# Design review: a minibinder for a Rhabditida glutaredoxin domain

The starting design is a helical minibinder of 71 residues that rests mainly on its fourth helix. Its target is a glutaredoxin domain-containing protein from Rhabditida, possibly one domain of a longer chain. All structures and binding outcomes here are computed by a structure prediction model, and none comes from an assay.

Target sequence: MNGGYMGVARQNGGYGYSYRSYIERQSRRYPVMIYTLVQCVPCNRAKHLLATTYPDVPSHYLELVGVEDWQRQLQADLHQMTGQVTFPYIFVCGDFIGGASNLFEMHKSGQLRQVLNNCMPRQ

Starting design: QVSEEQIEGFPKKLQAIIRALLENGDVSAYLRGVSPEVRSKFFEALRSFLRRGSEDDREALMDAFLDLLAQ

A model of the two together, with the target as the first chain:
């Protein structure tokens, strides 16, 4: 395959590109930031919960297809930062909370609404 | 100016956008649904990268591209 690599990993004089800064910035920028994979049932369940029960929350998603090396490097950085090896990776109000099961547990306990209310700015 | 090797190091979708710009001057098909703010950041980063090709410009373009992909 000619090309197709994420640009930083093979550059002269450098190690692979680190997505850490991007991930940290997105976690501060959006009350909910989710990294998802196509054809991922837990990812779809998490998206559905947020769309139906939390439509007031500005949630953002980066959905990966998983076929290019840059996407594997992004997941490697997510794994290094969080300790989790599977999608989805869910950040709420700047904190990594885990995957879909963790999101649903926070929702059922009422904690998710409480945390989001505290971090979303009053207008 | 920026070499083909520098372009080939990017994700395939970003390579396609760069080549569409260079060959046709029109990348509208790739920007459908993108907010004006994200689009502006992307073009500014793209212009800077194409003009200079520095490592910093490359990182800025990659960051802007990731914002373009997110929703």
């Amino acid at each position: 395959m000619n090309g197709g690599y994420m640009g930083v990993a093979r550059q002269n004089g450098g190690y692979g590109y680190s997505y850490r800064s991007y991930i940290e910035r997105q976690s501060r920028r959006y009350p909910v930031m989710i990294y998802t994979l196509v054809q991922c049932v837990p990812c779809n369940r998490a998206k559905h919960l947020l769309a139906t029960t939390y439509p007031d929350v500005p949630s953002h998603y980066l959905e990966l297809v998983g076929v290019e090396d840059w996407q594997r490097q992004l997941q490697a950085d997510l794994h290094q930062m969080t300790g989790q090896v599977t999608f989805p990776y869910i950040f709420v109000c700047g904190d990594f909370i885990g995957g879909a099961s963790n999101l649903f547990e926070m929702h059922k306990s009422g904690q998710l609404r409480q945390v989001l209310n505290n971090c979303m700015p009053r207008q | 100016q920026v070499s083909e090797e520098q372009i080939e190091g990017f994700p395939k979708k970003l390579q396609a956008i760069i080549r569409a710009l260079l060959e046709n001057g029109d990348v509208s098909a790739y920007l459908r649904g993108v907010s004006p703010e994200v689009r502006s950041k992307f073009f500014e980063a793209l212009r800077s990268f194409l003009r200079r090709g520095s490592e910093d410009d490359r990182e800025a373009l990659m960051d802007a591209f990731l914002d373009l992909l997110a929703q």

Binder residues M62, L66 and L69 on helix 4, together with P11 in a loop, cover an aromatic patch formed by the target's Y17, Y19, Y22 and W70. Binder D63 hydrogen-bonds to target Y17 and forms a salt bridge with R25, while binder D67 pairs with target R29 and binder K41 sits near the like-charged R25. The backbone of binder K12 bonds to target E68, and the binder's terminal Q71 pairs backbones with Y61 in a target strand.

Each mutant is built on the current lead, the best design so far, and compared with it. Edited positions always belong to the binder.

## The end of helix 4

The first mutant is L69->N, which replaces a leucine lying against target W70. The predicted effect is strongly positive, and this becomes the current lead. N69 stays against W70 and adds a backbone-to-backbone hydrogen bond with target E63.

The whole pose shifts. Binder F65 reaches W70, binder D67 trades its salt bridge with R29 for a hydrogen bond to Y22, and binder K12 leaves E68 for a backbone hydrogen bond to the target's D69. Asparagine is often comfortable where a helix ends, so it may let the backbone turn toward the target strand and reseat the binder.

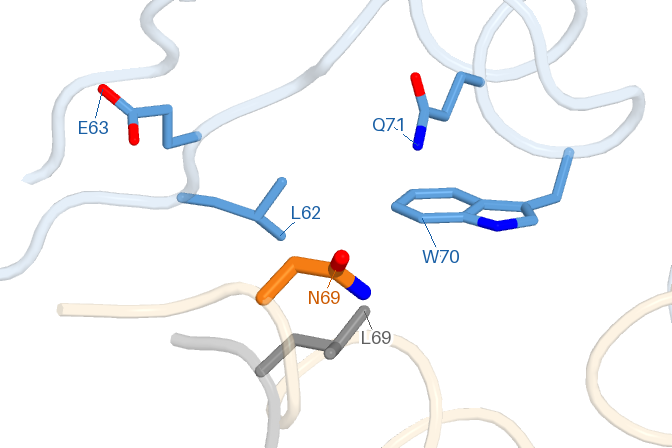
L69->N near target L62, E63, W70 and Q71, with the old side chain in gray, the new one in orange and the target's residues in blue. Here and below, any dashes link polar atoms that lie close in one sampled model; the discussion ignores those that don't recur across predictions.

L66->I alters the residue now nestled among target Y17, Y19, Y22 and W70. This mutant is superior by the score and takes over as the current lead. I66 keeps all those partners and also reaches target L62. Isoleucine is as large and nonpolar as leucine but branches nearer the backbone, so the gain probably reflects a closer match of shape.

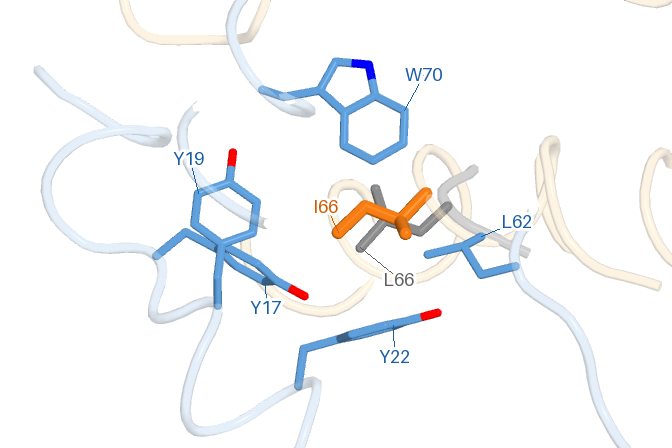
L66->I among target Y17, Y19, Y22, L62 and W70.

## Helix 1 and the aromatic patch

G9->R puts a long side chain on helix 1, where the glycine makes a backbone-to-backbone hydrogen bond with target G14. The prediction is essentially unchanged, and the edit is not kept. R9 loses that bond and leans against target Y15, so the two contacts may be of similar worth, or neither may matter much.

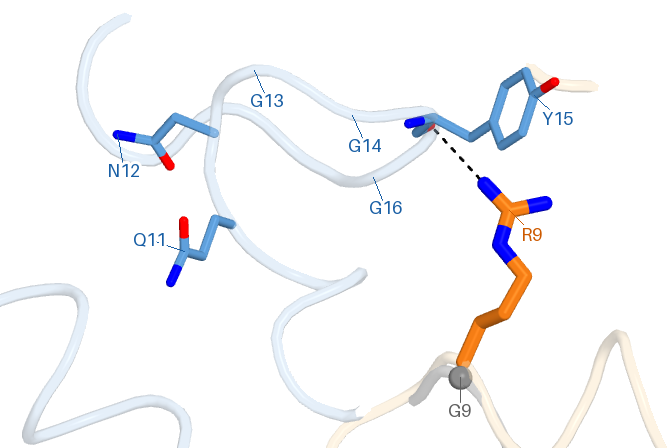
G9->R beside the target stretch from Q11 to G16.

The next mutant is Q6->E/E55->F/I66->Q. Q6 and E55 have no lasting contact with the target, whereas I66 touches the aromatic patch and L62. It comes out far behind in the prediction and is discarded. The model cannot place the binder with confidence, so there are no new contacts to read. A polar amide in the nonpolar center is the natural suspect, although its effect cannot be separated from that of the other edits.

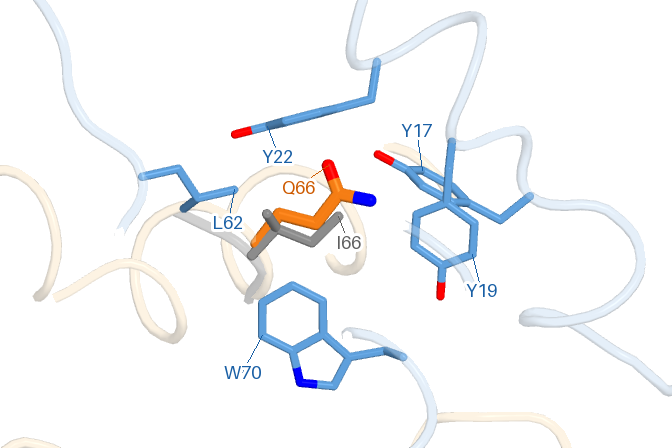
I66->Q, with the mutant laid onto the earlier design's pose, among target Y17, Y19, Y22, L62 and W70.

## Helix 3

E37->R reverses the charge of a residue that makes no consistent contact with the target. The predicted effect is neutral, and the current lead stands. The arginine finds no partner either, which probably explains why its charge matters so little.

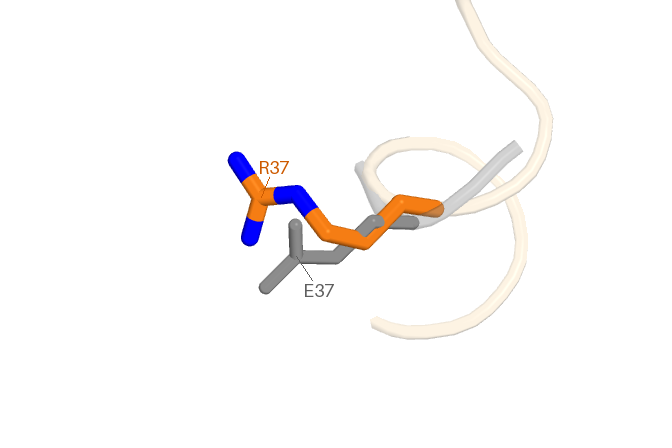
E37->R, with no target residue near enough to be drawn.

E44->R makes the same swap farther along the helix, again at a residue clear of the target. The mutant is about level by the score and is not adopted. R44 also stays out of contact, suggesting that both positions lie outside the binding surface.

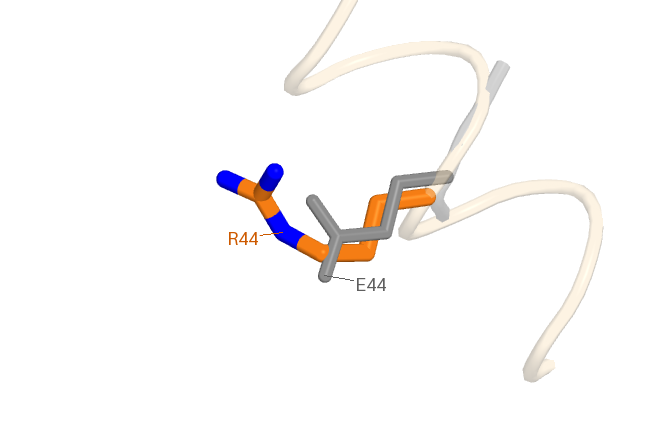
E44->R, with no target residue within drawing range.

## The binder's 11–13 segment and the target's E68 to W70

In K12->A/R58->E/F65->W, the lysine being replaced has a backbone hydrogen bond to target D69, the arginine grazes target G14, and the phenylalanine rests against W70. The combination is predicted to destabilize the complex greatly and is dropped.

A12 has no stable contact, E58 lies against target Y15, and W65 still meets W70. The pose moves, pressing binder K13 against E68 and breaking the backbone bond between binder N69 and target E63. The added bulk at 65 or the lost positive charges could be responsible, but no edit is isolated here.

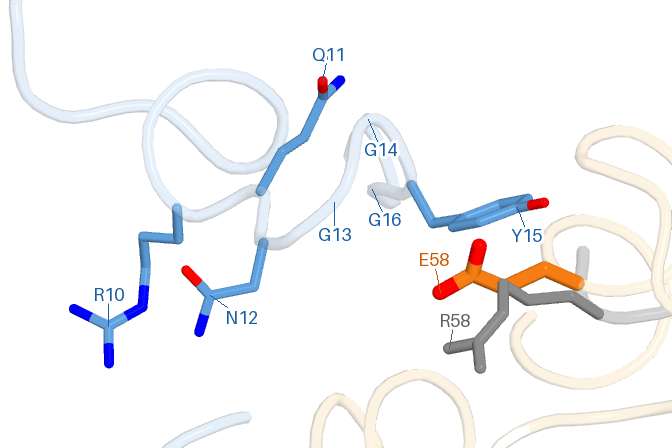
R58->E beside the target stretch from R10 to G16.

P11->E replaces the loop proline that sits against target W70. This edit is expected to reduce affinity sharply, so P11 stays. No reliable pose emerges. Proline both stiffens a loop and offers a nonpolar ring to the tryptophan, and a flexible, charged glutamate probably does neither job.

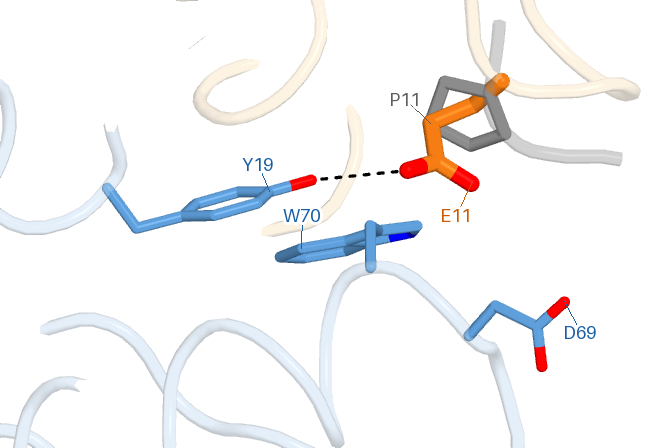
P11->E near target Y19, D69 and W70.

K13->E/E59->T/I66->L changes a lysine salt-bridged to target E68, a glutamate lying along target Y17, and the isoleucine in the aromatic patch. The mutant is far inferior by the score and is set aside.

E13 now presses against the like-charged E68, T59 keeps the Y17 contact, and L66 no longer reaches target L62. Binder N69 and A70 touch L62 instead, and binder K12 loses its bond to D69. Charge repulsion and the return to leucine, already the less favored residue at 66, plausibly both contribute.

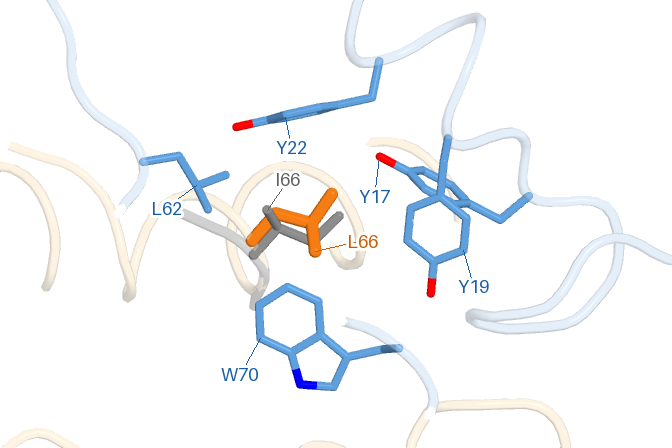
I66->L among target Y17, Y19, Y22, L62 and W70.

K13->A edits only the lysine that pairs with target E68. The predicted effect is negative, and the lysine is retained. A13 merely brushes E68, and the neighboring bond from binder K12 to target D69 disappears. Because the salt bridge is lost here without any repulsion being added, the positive charge at 13 seems useful in itself.

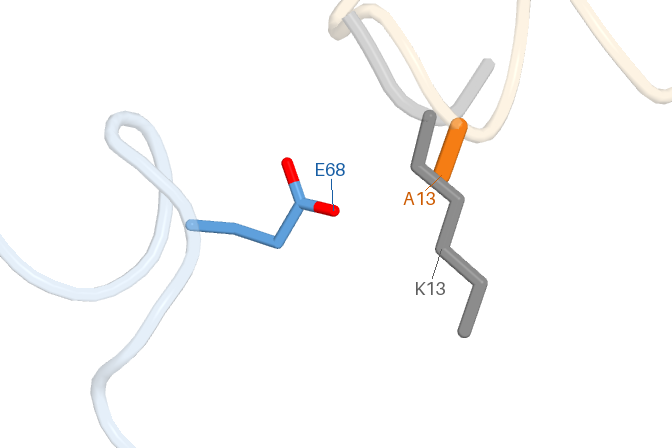
K13->A next to target E68.

K12->E reverses the charge on the residue whose backbone bonds to target D69. The mutant comes out behind in the prediction and is not carried forward. E12 holds no lasting contact. A backbone bond does not require lysine, so the effect is probably indirect: a positive side chain may help hold this segment near the acidic E68 and D69, as neither alanine nor glutamate would.

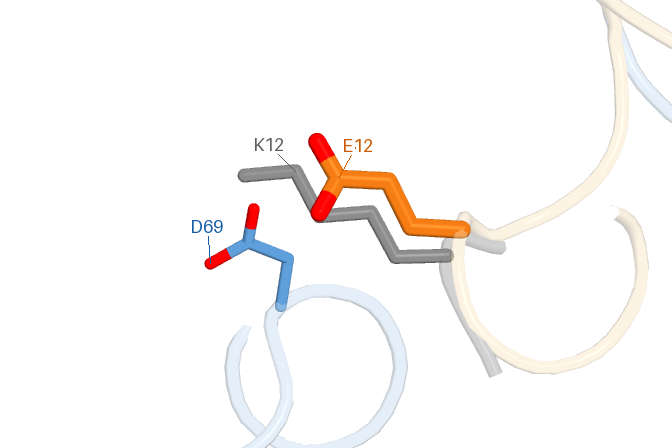
K12->E next to target D69.

## Helix 4 and the target's 60–63 strand

E8->D/D67->N/A70->S makes three conservative edits. E8 has no regular target partner, D67 hydrogen-bonds to target Y22, and A70 rests against target H60. Together they are expected to enhance affinity, and all three enter the current lead.

D8 remains out of contact, N67 keeps the Y22 bond, and S70 stays against H60. The only new contact is between binder N69 and target L62. The tail may settle more closely on the strand, but the contacts say little about why, and no single edit can be credited.

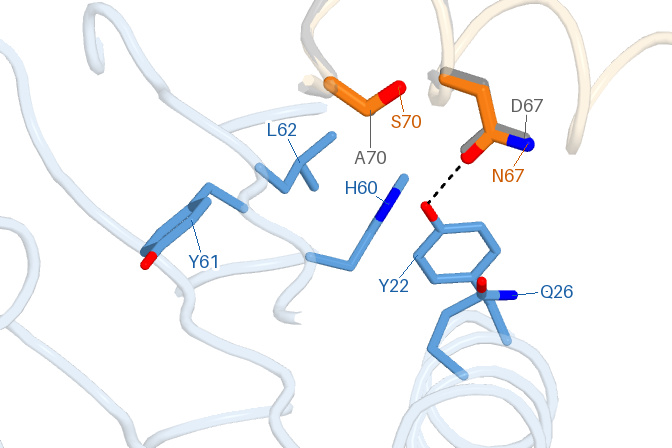
A70->S and D67->N near target Y22, Q26, H60, Y61 and L62.

E59->K/I66->L/N69->L alters the glutamate against target Y17, the central isoleucine, and the asparagine that touches target L62 and W70 and pairs backbones with E63. The predicted effect is strongly negative, and the current lead is unchanged.

K59 lies against target G16 and Y17, both leucines miss L62, and L69 lacks the E63 bond. In the shifted pose, binder K12 returns from D69 to E68, K13 loses its salt bridge and F65 leaves W70, although binder S70 gains a hydrogen bond to H60. Much of this resembles the starting arrangement, so undoing the first two mutants is a likely cause. The share of K59 is unknown.

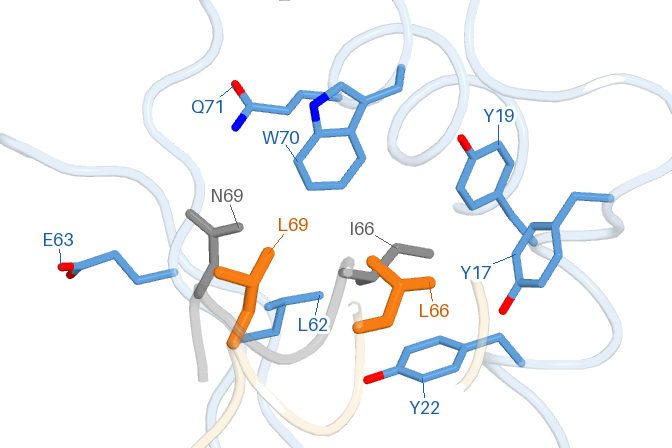
I66->L and N69->L near target Y17, Y19, Y22, L62, E63, W70 and Q71.

## The target's glycine-rich N-terminal region and Y17

F10->H/R58->L/I66->V combines edits at the rim and the center. F10 skims target N12 and G13, R58 just reaches G13, and I66 meets the aromatic patch and L62. The mutant falls far behind in the prediction and is rejected. Its placement on the target is too uncertain to interpret. Valine keeps isoleucine's branching but is shorter and may underfill the site, though either of the other edits could account for the loss.

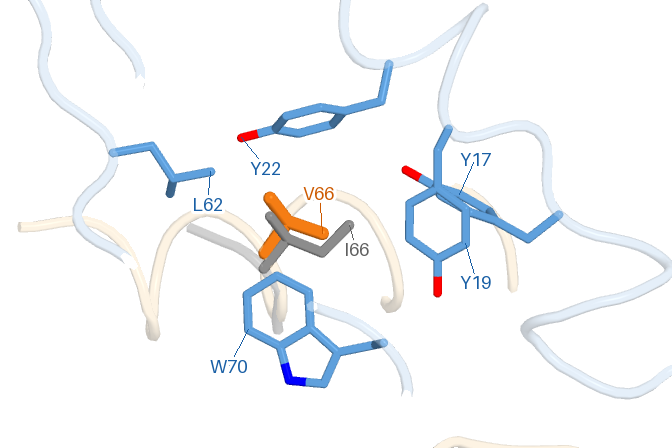
I66->V, with the mutant laid onto the earlier design's pose, among target Y17, Y19, Y22, L62 and W70.

M62->R replaces a methionine lying across target G13, Y17 and Y19. It is predicted to destabilize the complex, so M62 remains. R62 touches only Y17, and binder E59, D63 and I66 all lose their own contacts with that tyrosine. The methionine's flexible, nonpolar chain appears to hold Y17 where its neighbors can use it, which the charged arginine seems unable to do.

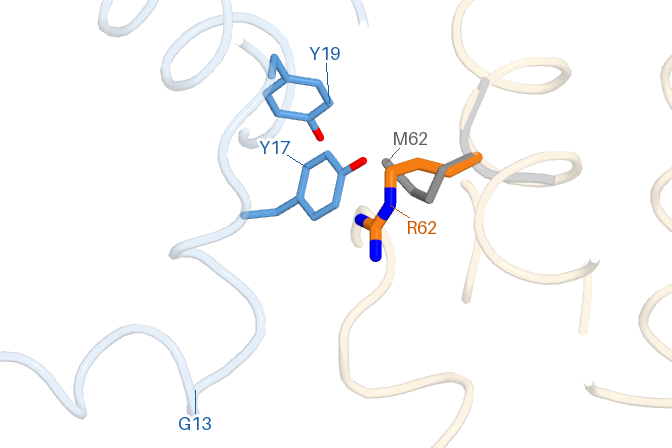
M62->R near target G13, Y17 and Y19.

R58->Q edits a residue with only a glancing contact to target G13. The mutant is much inferior by the score and is left behind. The model finds no trustworthy pose, and so light a contact does not explain so large a loss. The arginine may support the binder's own fold or charge balance. Its removal could also have contributed to the losses in the mutants carrying E58 and L58.

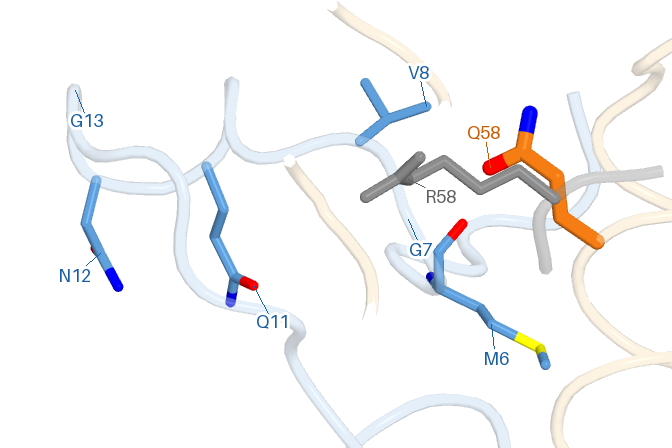
R58->Q near target M6, G7, V8, Q11, N12 and G13.

E5->M changes a helix 1 residue that has no persistent target contact. Predicted affinity stays about the same, and the edit is not taken up. M5 forms a backbone hydrogen bond with target Y15, and binder R58 also comes to rest against Y15, while binder K12 loses its bond to D69. The gains and the loss may cancel, or these contacts may each count for little.

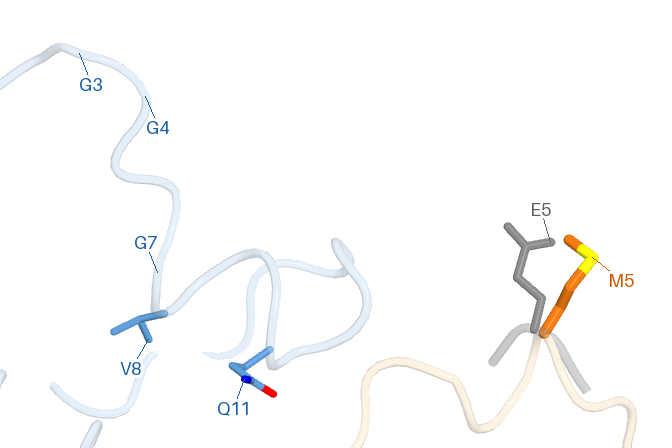
E5->M near target G3, G4, G7, V8 and Q11.

## The final design and what the target wants

The best design overall carries E8->D/L66->I/D67->N/L69->N/A70->S. It comes out far ahead of the start in the prediction, and its interface is modelled with confidence.

Final design: QVSEEQIDGFPKKLQAIIRALLENGDVSAYLRGVSPEVRSKFFEALRSFLRRGSEDDREALMDAFINLNSQ

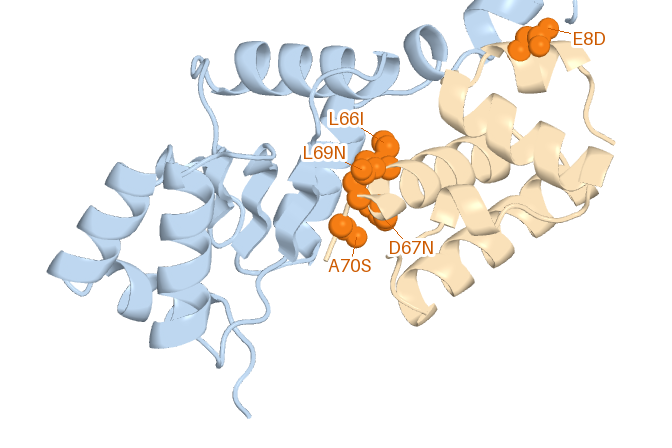
The whole final complex, with the target in pale blue, the binder in pale orange and the side chains that differ from the start as orange spheres.

The predictions favor a nonpolar center over the target's Y17, Y19, Y22 and W70. On the binder, that means proline at 11, methionine at 62 and isoleucine at 66, which reaches target L62 where leucine does not. F65 adds to the cover on W70, though it is never tested alone.

At the end of helix 4, the predictions strongly prefer asparagine to leucine at 69, with its backbone bonded to target E63. Binder Q71 bonds to H60 and Y61 on the same strand. Around the center, binder D63 pairs with target Y17 and R25, and N67 bonds to Y22. D8, N67 and S70 are supported only as a set.

The predictions also favor lysines at binder positions 12 and 13, facing the target's acidic E68 and D69, and arginine at 58 for reasons the contacts leave open. Binder positions 5, 9, 37 and 44 tolerate the edits tried. The things to avoid are charge at 11 or 62, acids at 12 or 13, and loss of K13 or R58. Glutamine and valine at 66 are doubtful too, although each appears only alongside other edits.